Client: The target is the flagellar biosynthesis protein FlgN from Erwiniaceae, with this sequence: MMQTLLTTLIKLQDTLNELDAVLAEEIKQLSHAQVNAVALQQLSDIKSSLLATLAWHDEQRKQTEKDLHLQAPYEQQPTLMGHWNRILQSTQKARDMNLQASHLLDIHMKKLQSFSKILNKSAASPGLYTAGGQSENNGKARAYNITI

The starting nanobody, numbered sequentially like the target, is: QVQLVESGGGLVQAGGSLRLSCAASGSTSNIYSMGWYRQAPGKQRELVAAITFSGSTKYADSVKGRFTISRGNAKNTVYLQMNSLSVEDTAVYYCAAARSISLKKLSRESGIDYWGQGTQVTVSS

Predicted complex (target, then binder):
């Protein structure tokens, strides 16, 4: 039973390590002047799958905690506490990288909106223009509040 | 369920060039990185070069500037262009594939999910 919780924490860490690699690639792709939309879509699909896997392992952790009458941060189990602290650090790093990726994406989306305005010279879309810098561009597409 | 097939190995004189190819077949949808390892007689297998589906690369220091890894039009094929070959490049070259995009993970044998059978490269002086 204690081994089951340790295994779950290791799987959480492994999933976060893969997420780190995906986020690093996403940031790299978004840092190019010309973005590769196919690569970004594939990275987004992988990221969504990893987030689902992370959520599943996190639910297994909570259930195993109930079965063992344990709670994070596992102050009386130093091995579990060590794994948990690394998971927290990796989670914060993933949040920071996800915010960086969201910011880079917003820059590219603003460029595309600018091109659309130039090409779209007819009066067909006057409502898309905003002079106040008001942006409906948030990091909404990814729900970047990653929680364990 | 993934098969990796290498080709292009052989005998070449020092200073020469070879191009290795590797094609992956089977259940390849989750292959996110591919690369090349090599094993010289009596030595441990070592990473030569790796590439992700998004084009990021990693090279061993001993081959930087001489070897180039690239992907074919389909993401299930990789090539290794080996220039300025020396006797120290003589080895069996193995295609490697992983279900991870992490090049750090790919640079360890434990991070490799699939291996090819290997192709011999022999560089004569």
């Amino acid at each position: 039973m204690m081994q089951t919780l340790l295994t779950t924490l290791i799987k959480l860490q492994d999933t976060l390590n893969e997420l780190d690699a995906v986020l690093a690639e996403e940031i790299k792709q978004l840092s190019h002047a010309q973005v590769n939309a196919v690569a970004l879509q594939q990275l987004s699909d992988i990221k969504s799958s990893l987030l689902a896997t992370l959520a599943w392992h996190d639910e297994q952790r909570k259930q195993t905690e109930k079965d063992l009458h344990l709670q994070a941060p596992y102050e009386q189990q130093p091995t579990l506490m060590g794994h948990w602290n690394r998971i927290l650090q990796s989670t914060q790093k993933a949040r920071d990288m996800n915010l960086q990726a969201s910011h880079l994406l917003d820059i590219h989306m603003k460029k595309l909106q600018s091109f659309s305005k130039i090409l779209n010279k007819s009066a067909a879309s006057p409502g898309l223009y905003t002079a106040g810098g008001q942006s409906e561009n948030n990091g909404k597409a990814r729900a970047y509040n990653i929680t364990i | 369920q993934v098969q990796l097939v290498e080709s292009g190995g052989g005998l070449v004189q020092a200073g020469g060039s070879l191009r290795l190819s590797c094609a992956a077949s089977g259940s390849t949808s989750n292959i996110y990185s591919m690369g090349w390892y090599r094993q010289a007689p009596g030595k441990q297998r070592e990473l030569v070069a790796a590439i992700t589906f998004s084009g990021s690369t990693k090279y061993a220091d001993s081959v930087k500037g001489r070897f180039t890894i690239s992907r074919g039009n389909a993401k299930n094929t990789v090539y290794l262009q080996m220039n300025s070959l020396s006797v120290e490049d003589t080895a069996v070259y193995y295609c490697a594939a992983a279900r991870s995009i992490s090049l750090k993970k790919l640079s360890r044998e434990s991070g490799i999910d699939y291996w090819g059978q290997g192709t011999q490269v022999t560089v004569s002086s």

Consultant: Every structure and binding effect here is a prediction, and nothing has been measured.

Client: The first round makes the binder swaps Y32R, T52N, S100K and S102T. What happens?

Consultant: Predicted affinity falls sharply. In the starting binder, Tyr32 rests against the target's Ile46 and Ser100 hydrogen-bonds to its Glu18, while Thr52 and Ser102 only graze the surface. A lysine near a glutamate might look attractive, but the variant cannot be placed reliably on the target, and no single swap can be blamed. The starting sequence remains the working design.

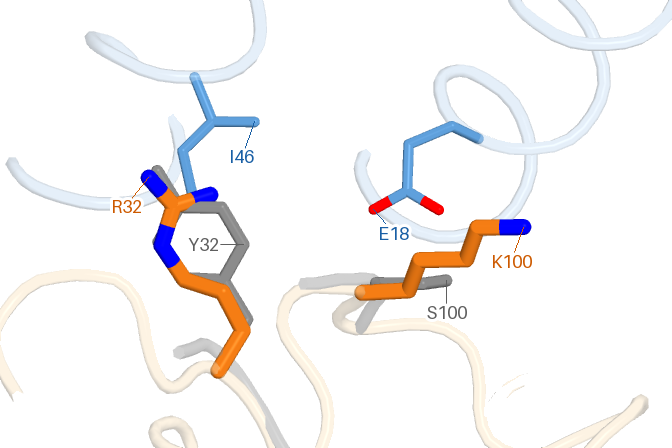
Y32R and S100K near target Glu18 and Ile46, with old side chains in gray, new ones in orange and target residues in blue. Each close-up shows one of several predicted models, with close polar atoms joined by dashes; only those that persist from model to model count as bonds in the text.

Client: What about Y32W with S102L?

Consultant: That is expected to be a weaker binder, so neither swap is kept. Both enlarge a side chain, one where the binder's Tyr32 meets target Ile46, the other where its Ser102 brushes target Ala21. With no dependable structure for the new complex, the contacts cannot explain the loss.

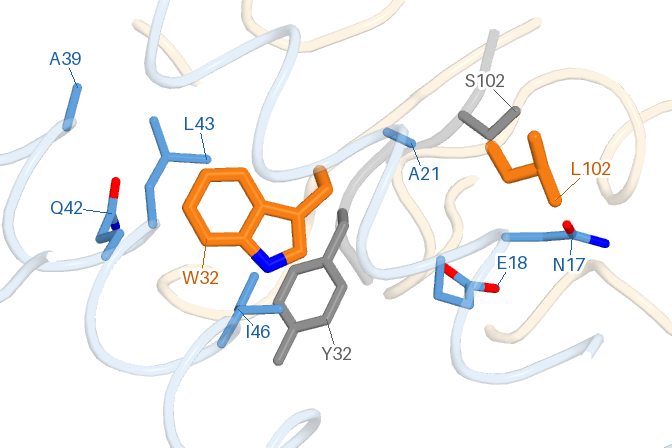
Y32W and S102L, with target residues including Ala21, Gln42 and Ile46.

Client: How does the combination of T52R, F53W, S56Y and I101H fare?

Consultant: It is far less likely to bind, by the model, and is dropped. The binder's Phe53 normally lies against target Gln42, Leu43 and Ile46, and its Ile101 against target Ala21, Val22 and Glu25. Its Ser56 hydrogen-bonds to target Glu25 and Lys28. Larger or more polar replacements could disturb all three patches, though where this variant sits is uncertain.

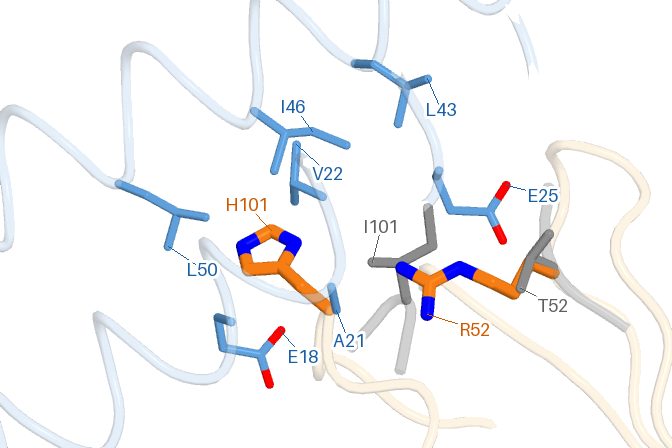
I101H and T52R, overlaid on the earlier design's pose, near target Ala21, Val22 and Glu25.

Client: And F53Y alone?

Consultant: Predicted affinity decreases greatly, so the binder keeps Phe53. Tyrosine adds only a hydroxyl to the ring that meets target Gln42, Leu43 and Ile46, yet no convincing bound arrangement emerges. I infer that this largely nonpolar patch has little room for the hydroxyl, or no partner to compensate for burying it.

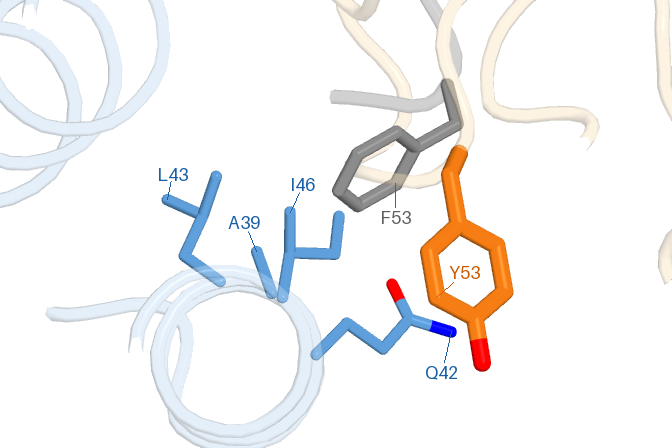
F53Y beside target Ala39, Gln42, Leu43 and Ile46.

Client: What does S54T do?

Consultant: Predicted affinity rises, and Thr54 joins the working design. The binder's Ser54 has a hydrogen bond to target Glu25 and a backbone hydrogen bond with target Gln29. Threonine keeps the first, loses the second, and nestles against target Glu25 and Leu43. Its extra methyl group probably improves the fit while its hydroxyl still serves the glutamate.

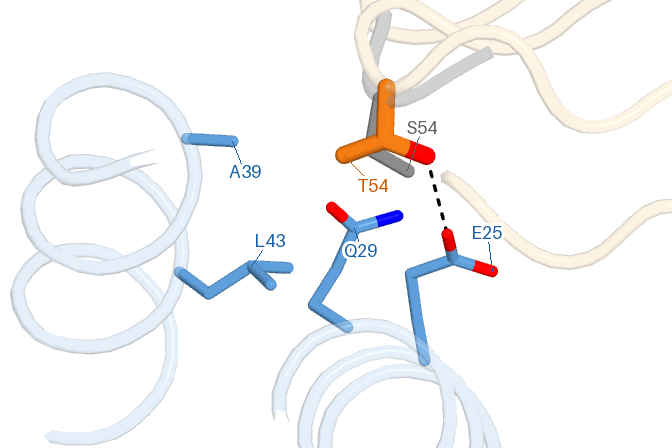
S54T among target Glu25, Gln29, Ala39 and Leu43.

Client: The next round pairs S100Y with K105N. What is the result?

Consultant: The pair is less likely to bind, by the model, and is set aside. Target Glu18 loses a hydrogen bond from the binder's Ser100 and a salt bridge from its Lys105. The new Tyr100 leans on that glutamate, while Asn105 only skims it. Binder residues 101 and 102 gain backbone hydrogen bonds to Glu18, but these apparently do not make up the difference.

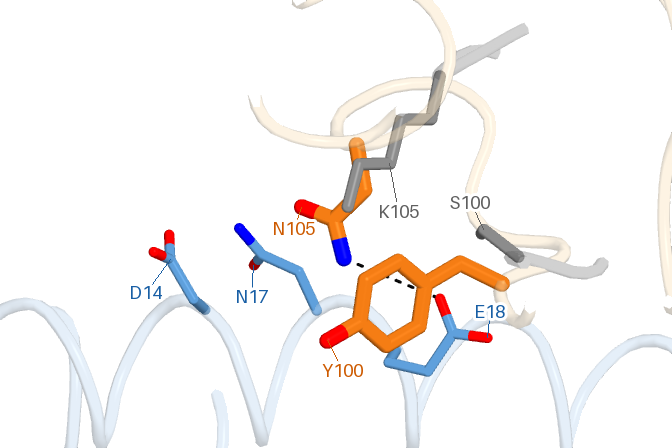
K105N and S100Y with target Asp14, Asn17 and Glu18.

Client: What comes of S102M?

Consultant: Predicted affinity is essentially unchanged, so Ser102 stays in the binder. The serine hardly reaches target Ala21, whereas methionine lies along target Asn17, Glu18 and Ala21. More contact need not help: the cost of immobilizing a flexible side chain on a partly polar surface may cancel the gain.

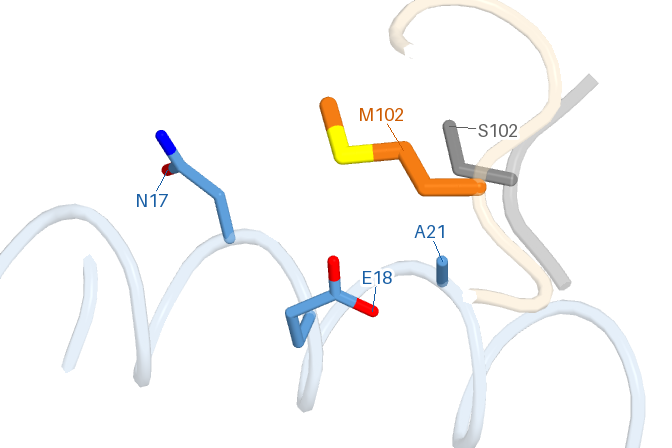
S102M alongside target Asn17, Glu18 and Ala21.

Client: How about Y32L, F53Y, S56T and S102R together?

Consultant: This is expected to be a much weaker binder, and none of it carries forward. The swaps alter both binder rings that touch target Ile46, as well as the serine that bonds to target Glu25 and Lys28. The new contacts cannot be trusted. F53Y is damaging alone and could account for the result, so we learn little about the other three.

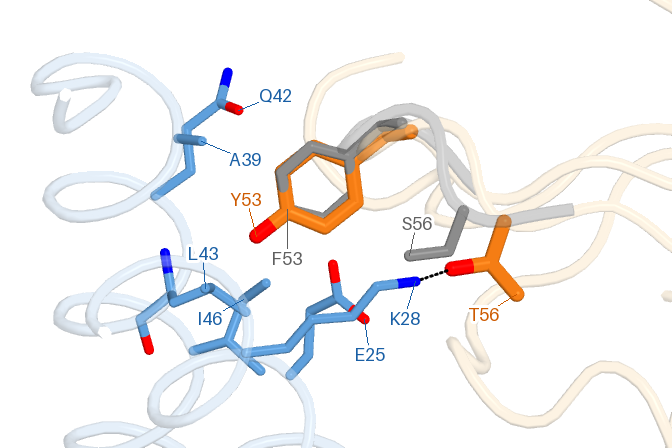
F53Y and S56T, with target residues including Glu25, Lys28, Leu43 and Ile46.

Client: And N30R, I101V, S102L and K105R?

Consultant: Predicted affinity falls steeply, leaving the working design as it is. Valine shortens the binder's Ile101, which covers target Ala21, Val22 and Glu25, and arginine replaces the lysine paired with target Glu18. Binder Asn30 and Ser102 have little or no contact to lose. Poorer nonpolar packing at 101 is plausible, but that swap is not isolated and the variant has no reliable placement.

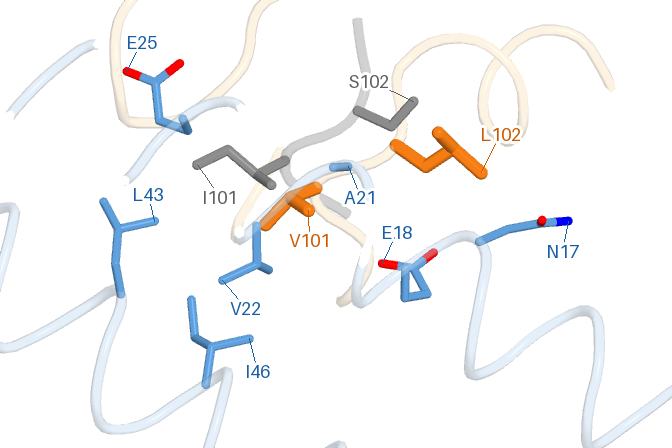
I101V and S102L near target Glu18, Ala21, Val22 and Glu25.

Client: What happens with T52I and S56T?

Consultant: Predicted affinity increases greatly, and both swaps enter the working design. The binder's Thr52 has no consistent contact at this stage, but Ile52 presses against target Glu25. Thr56 keeps the serine's hydrogen bond to Glu25 and gives up the one to target Lys28. Glutamate has a nonpolar stem and a charged tip, so a hydrocarbon beside it and a hydroxyl at its end may suit it well. The credit belongs to the pair, since neither swap appears alone.

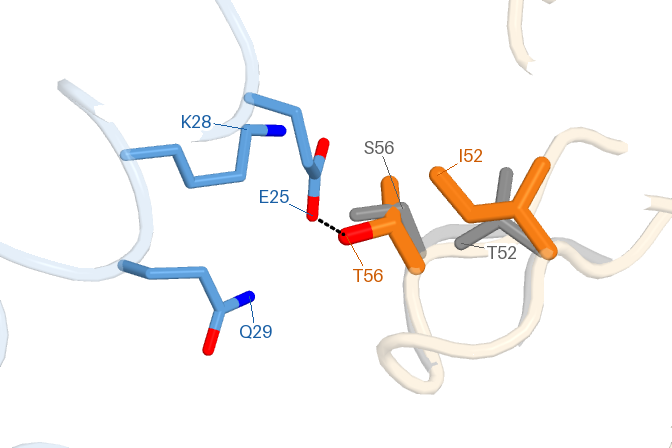
S56T and T52I with target Glu25, Lys28 and Gln29.

Client: What is the effect of E109P?

Consultant: The variant is about as likely to bind, by the model, and is not adopted. Neither glutamate nor proline at binder position 109 makes lasting contact with the target, which may be why removing a charge and constraining the backbone there matters so little.

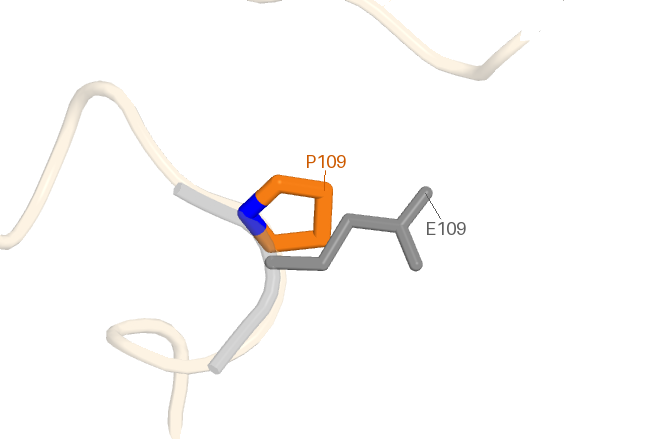
E109P on the binder, with no target residue close enough to be drawn.

Client: How does S102I turn out?

Consultant: Predicted affinity decreases sharply, so the serine is retained. Where binder Ser102 just brushes target Ala21, isoleucine contacts target Asn17, Glu18 and Ala21. Methionine reaches the same residues without penalty in the earlier working design, so the contacts alone do not explain this. Isoleucine's branch close to the backbone may strain the loop.

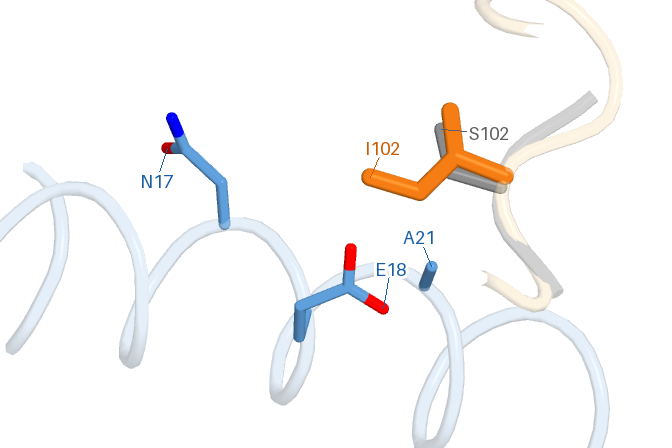
S102I next to target Asn17, Glu18 and Ala21.

Client: And T54N?

Consultant: A far weaker binder is expected, and Thr54 stays. That threonine hydrogen-bonds to target Glu25 and fits against target Glu25, Gln29 and Leu43. Asparagine can also donate hydrogen bonds, but this variant has no well-defined position on the target. Since serine and threonine are both accommodated, the site seems to prefer a short side chain with a hydroxyl over a longer amide.

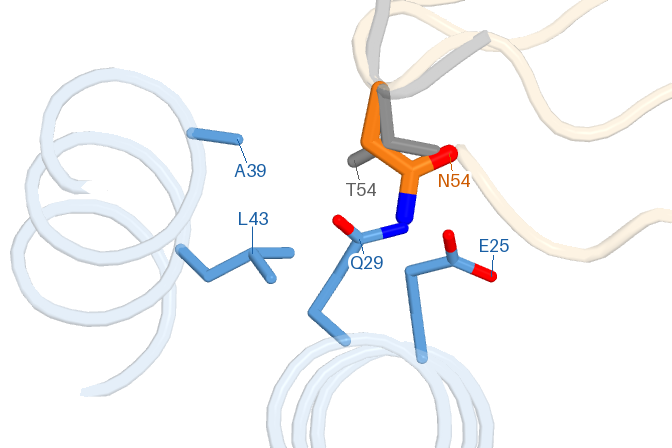
T54N, overlaid on the earlier design's pose, near target Glu25, Gln29 and Leu43.

Client: This round combines N30R, Y32N, S102N and K105R. How does it do?

Consultant: It is more likely to bind, by the model, and all four swaps are kept. The binder's Asn32 trades tyrosine's contact with target Ile46 for a hydrogen bond to target Gln42. Its Asn102 hydrogen-bonds to target Glu18 and sits more fully against target Ala21 than serine does. Arg105 loses the lysine's salt bridge, only grazing Glu18, and Arg30 makes no stable contact.

Elsewhere, binder Phe53 gains contact with target Ala39, while binder Ile101 lets go of Ala21. The new hydrogen bonds may outweigh the losses, but the contributions cannot be separated.

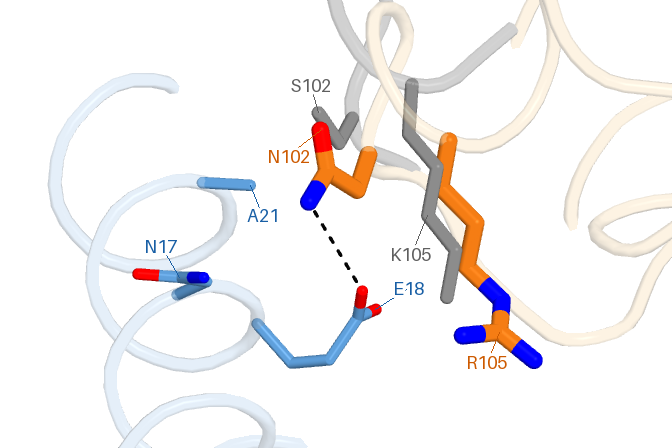
S102N and K105R beside target Asn17, Glu18 and Ala21.

Client: What about N32M, F53H, S100K and N102T?

Consultant: Predicted affinity falls a long way, and the swaps are discarded. They replace the binder's Asn32, which bonds to target Gln42, and its Ser100 and Asn102, which bond to target Glu18. Histidine also puts a smaller, more polar ring in place of binder Phe53. Any of these could hurt, and there is no trustworthy complex to show which.

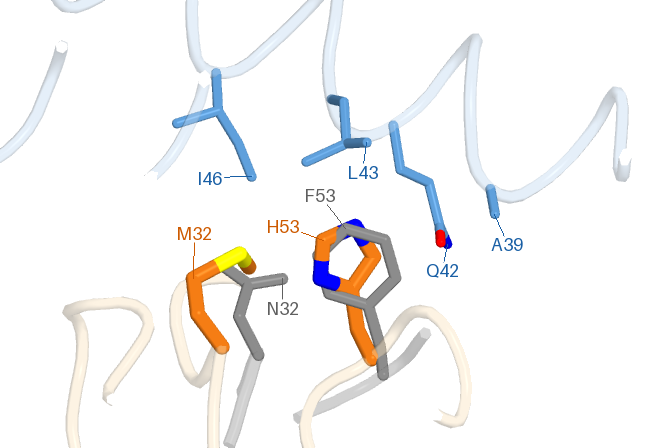
F53H and N32M with target Ala39, Gln42, Leu43 and Ile46.

Client: Which design is best overall?

Consultant: The one carrying N30R, Y32N, T52I, S54T, S56T, S102N and K105R. It is expected to be a much stronger binder than the start, and its interface is modelled with confidence. Its sequence is: QVQLVESGGGLVQAGGSLRLSCAASGSTSRINSMGWYRQAPGKQRELVAAIIFTGTTKYADSVKGRFTISRGNAKNTVYLQMNSLSVEDTAVYYCAAARSINLKRLSRESGIDYWGQGTQVTVSS

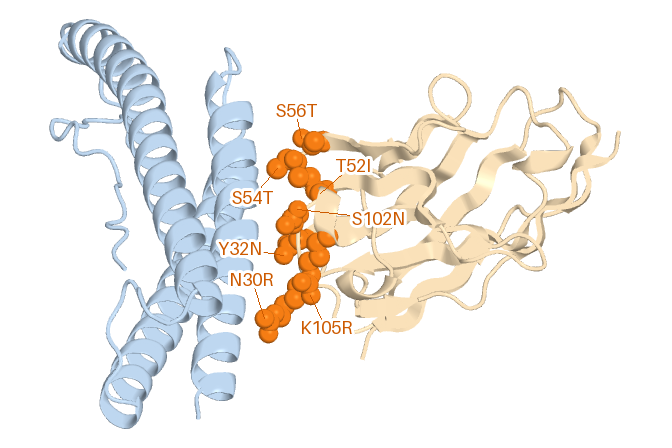
The whole final complex, with the target in pale blue, the binder in pale orange and side chains that differ from the start as orange spheres.

Client: So what does this target want from a binder?

Consultant: The predictions favor covering the nonpolar patches of its helices while supplying hydrogen bonds to its Glu18 and Glu25. Phenylalanine at binder position 53 covers target Ala39, Gln42, Leu43 and Ile46, with asparagine at 32 bonding to Gln42. Around target Glu25, they favor threonines at binder positions 54 and 56 for hydrogen bonding, and isoleucines at 52 and 101 for packing, the latter also reaching target Val22. Target Glu18 is served by small polar side chains, the binder's Ser100 and Asn102.

The clearest things to avoid in the binder are tyrosine at 53, asparagine at 54 and isoleucine at 102, each of which sharply lowers predicted affinity alone. Large residues at 100 and replacements for Ile101 also look unfavorable, though that evidence comes only from combined swaps.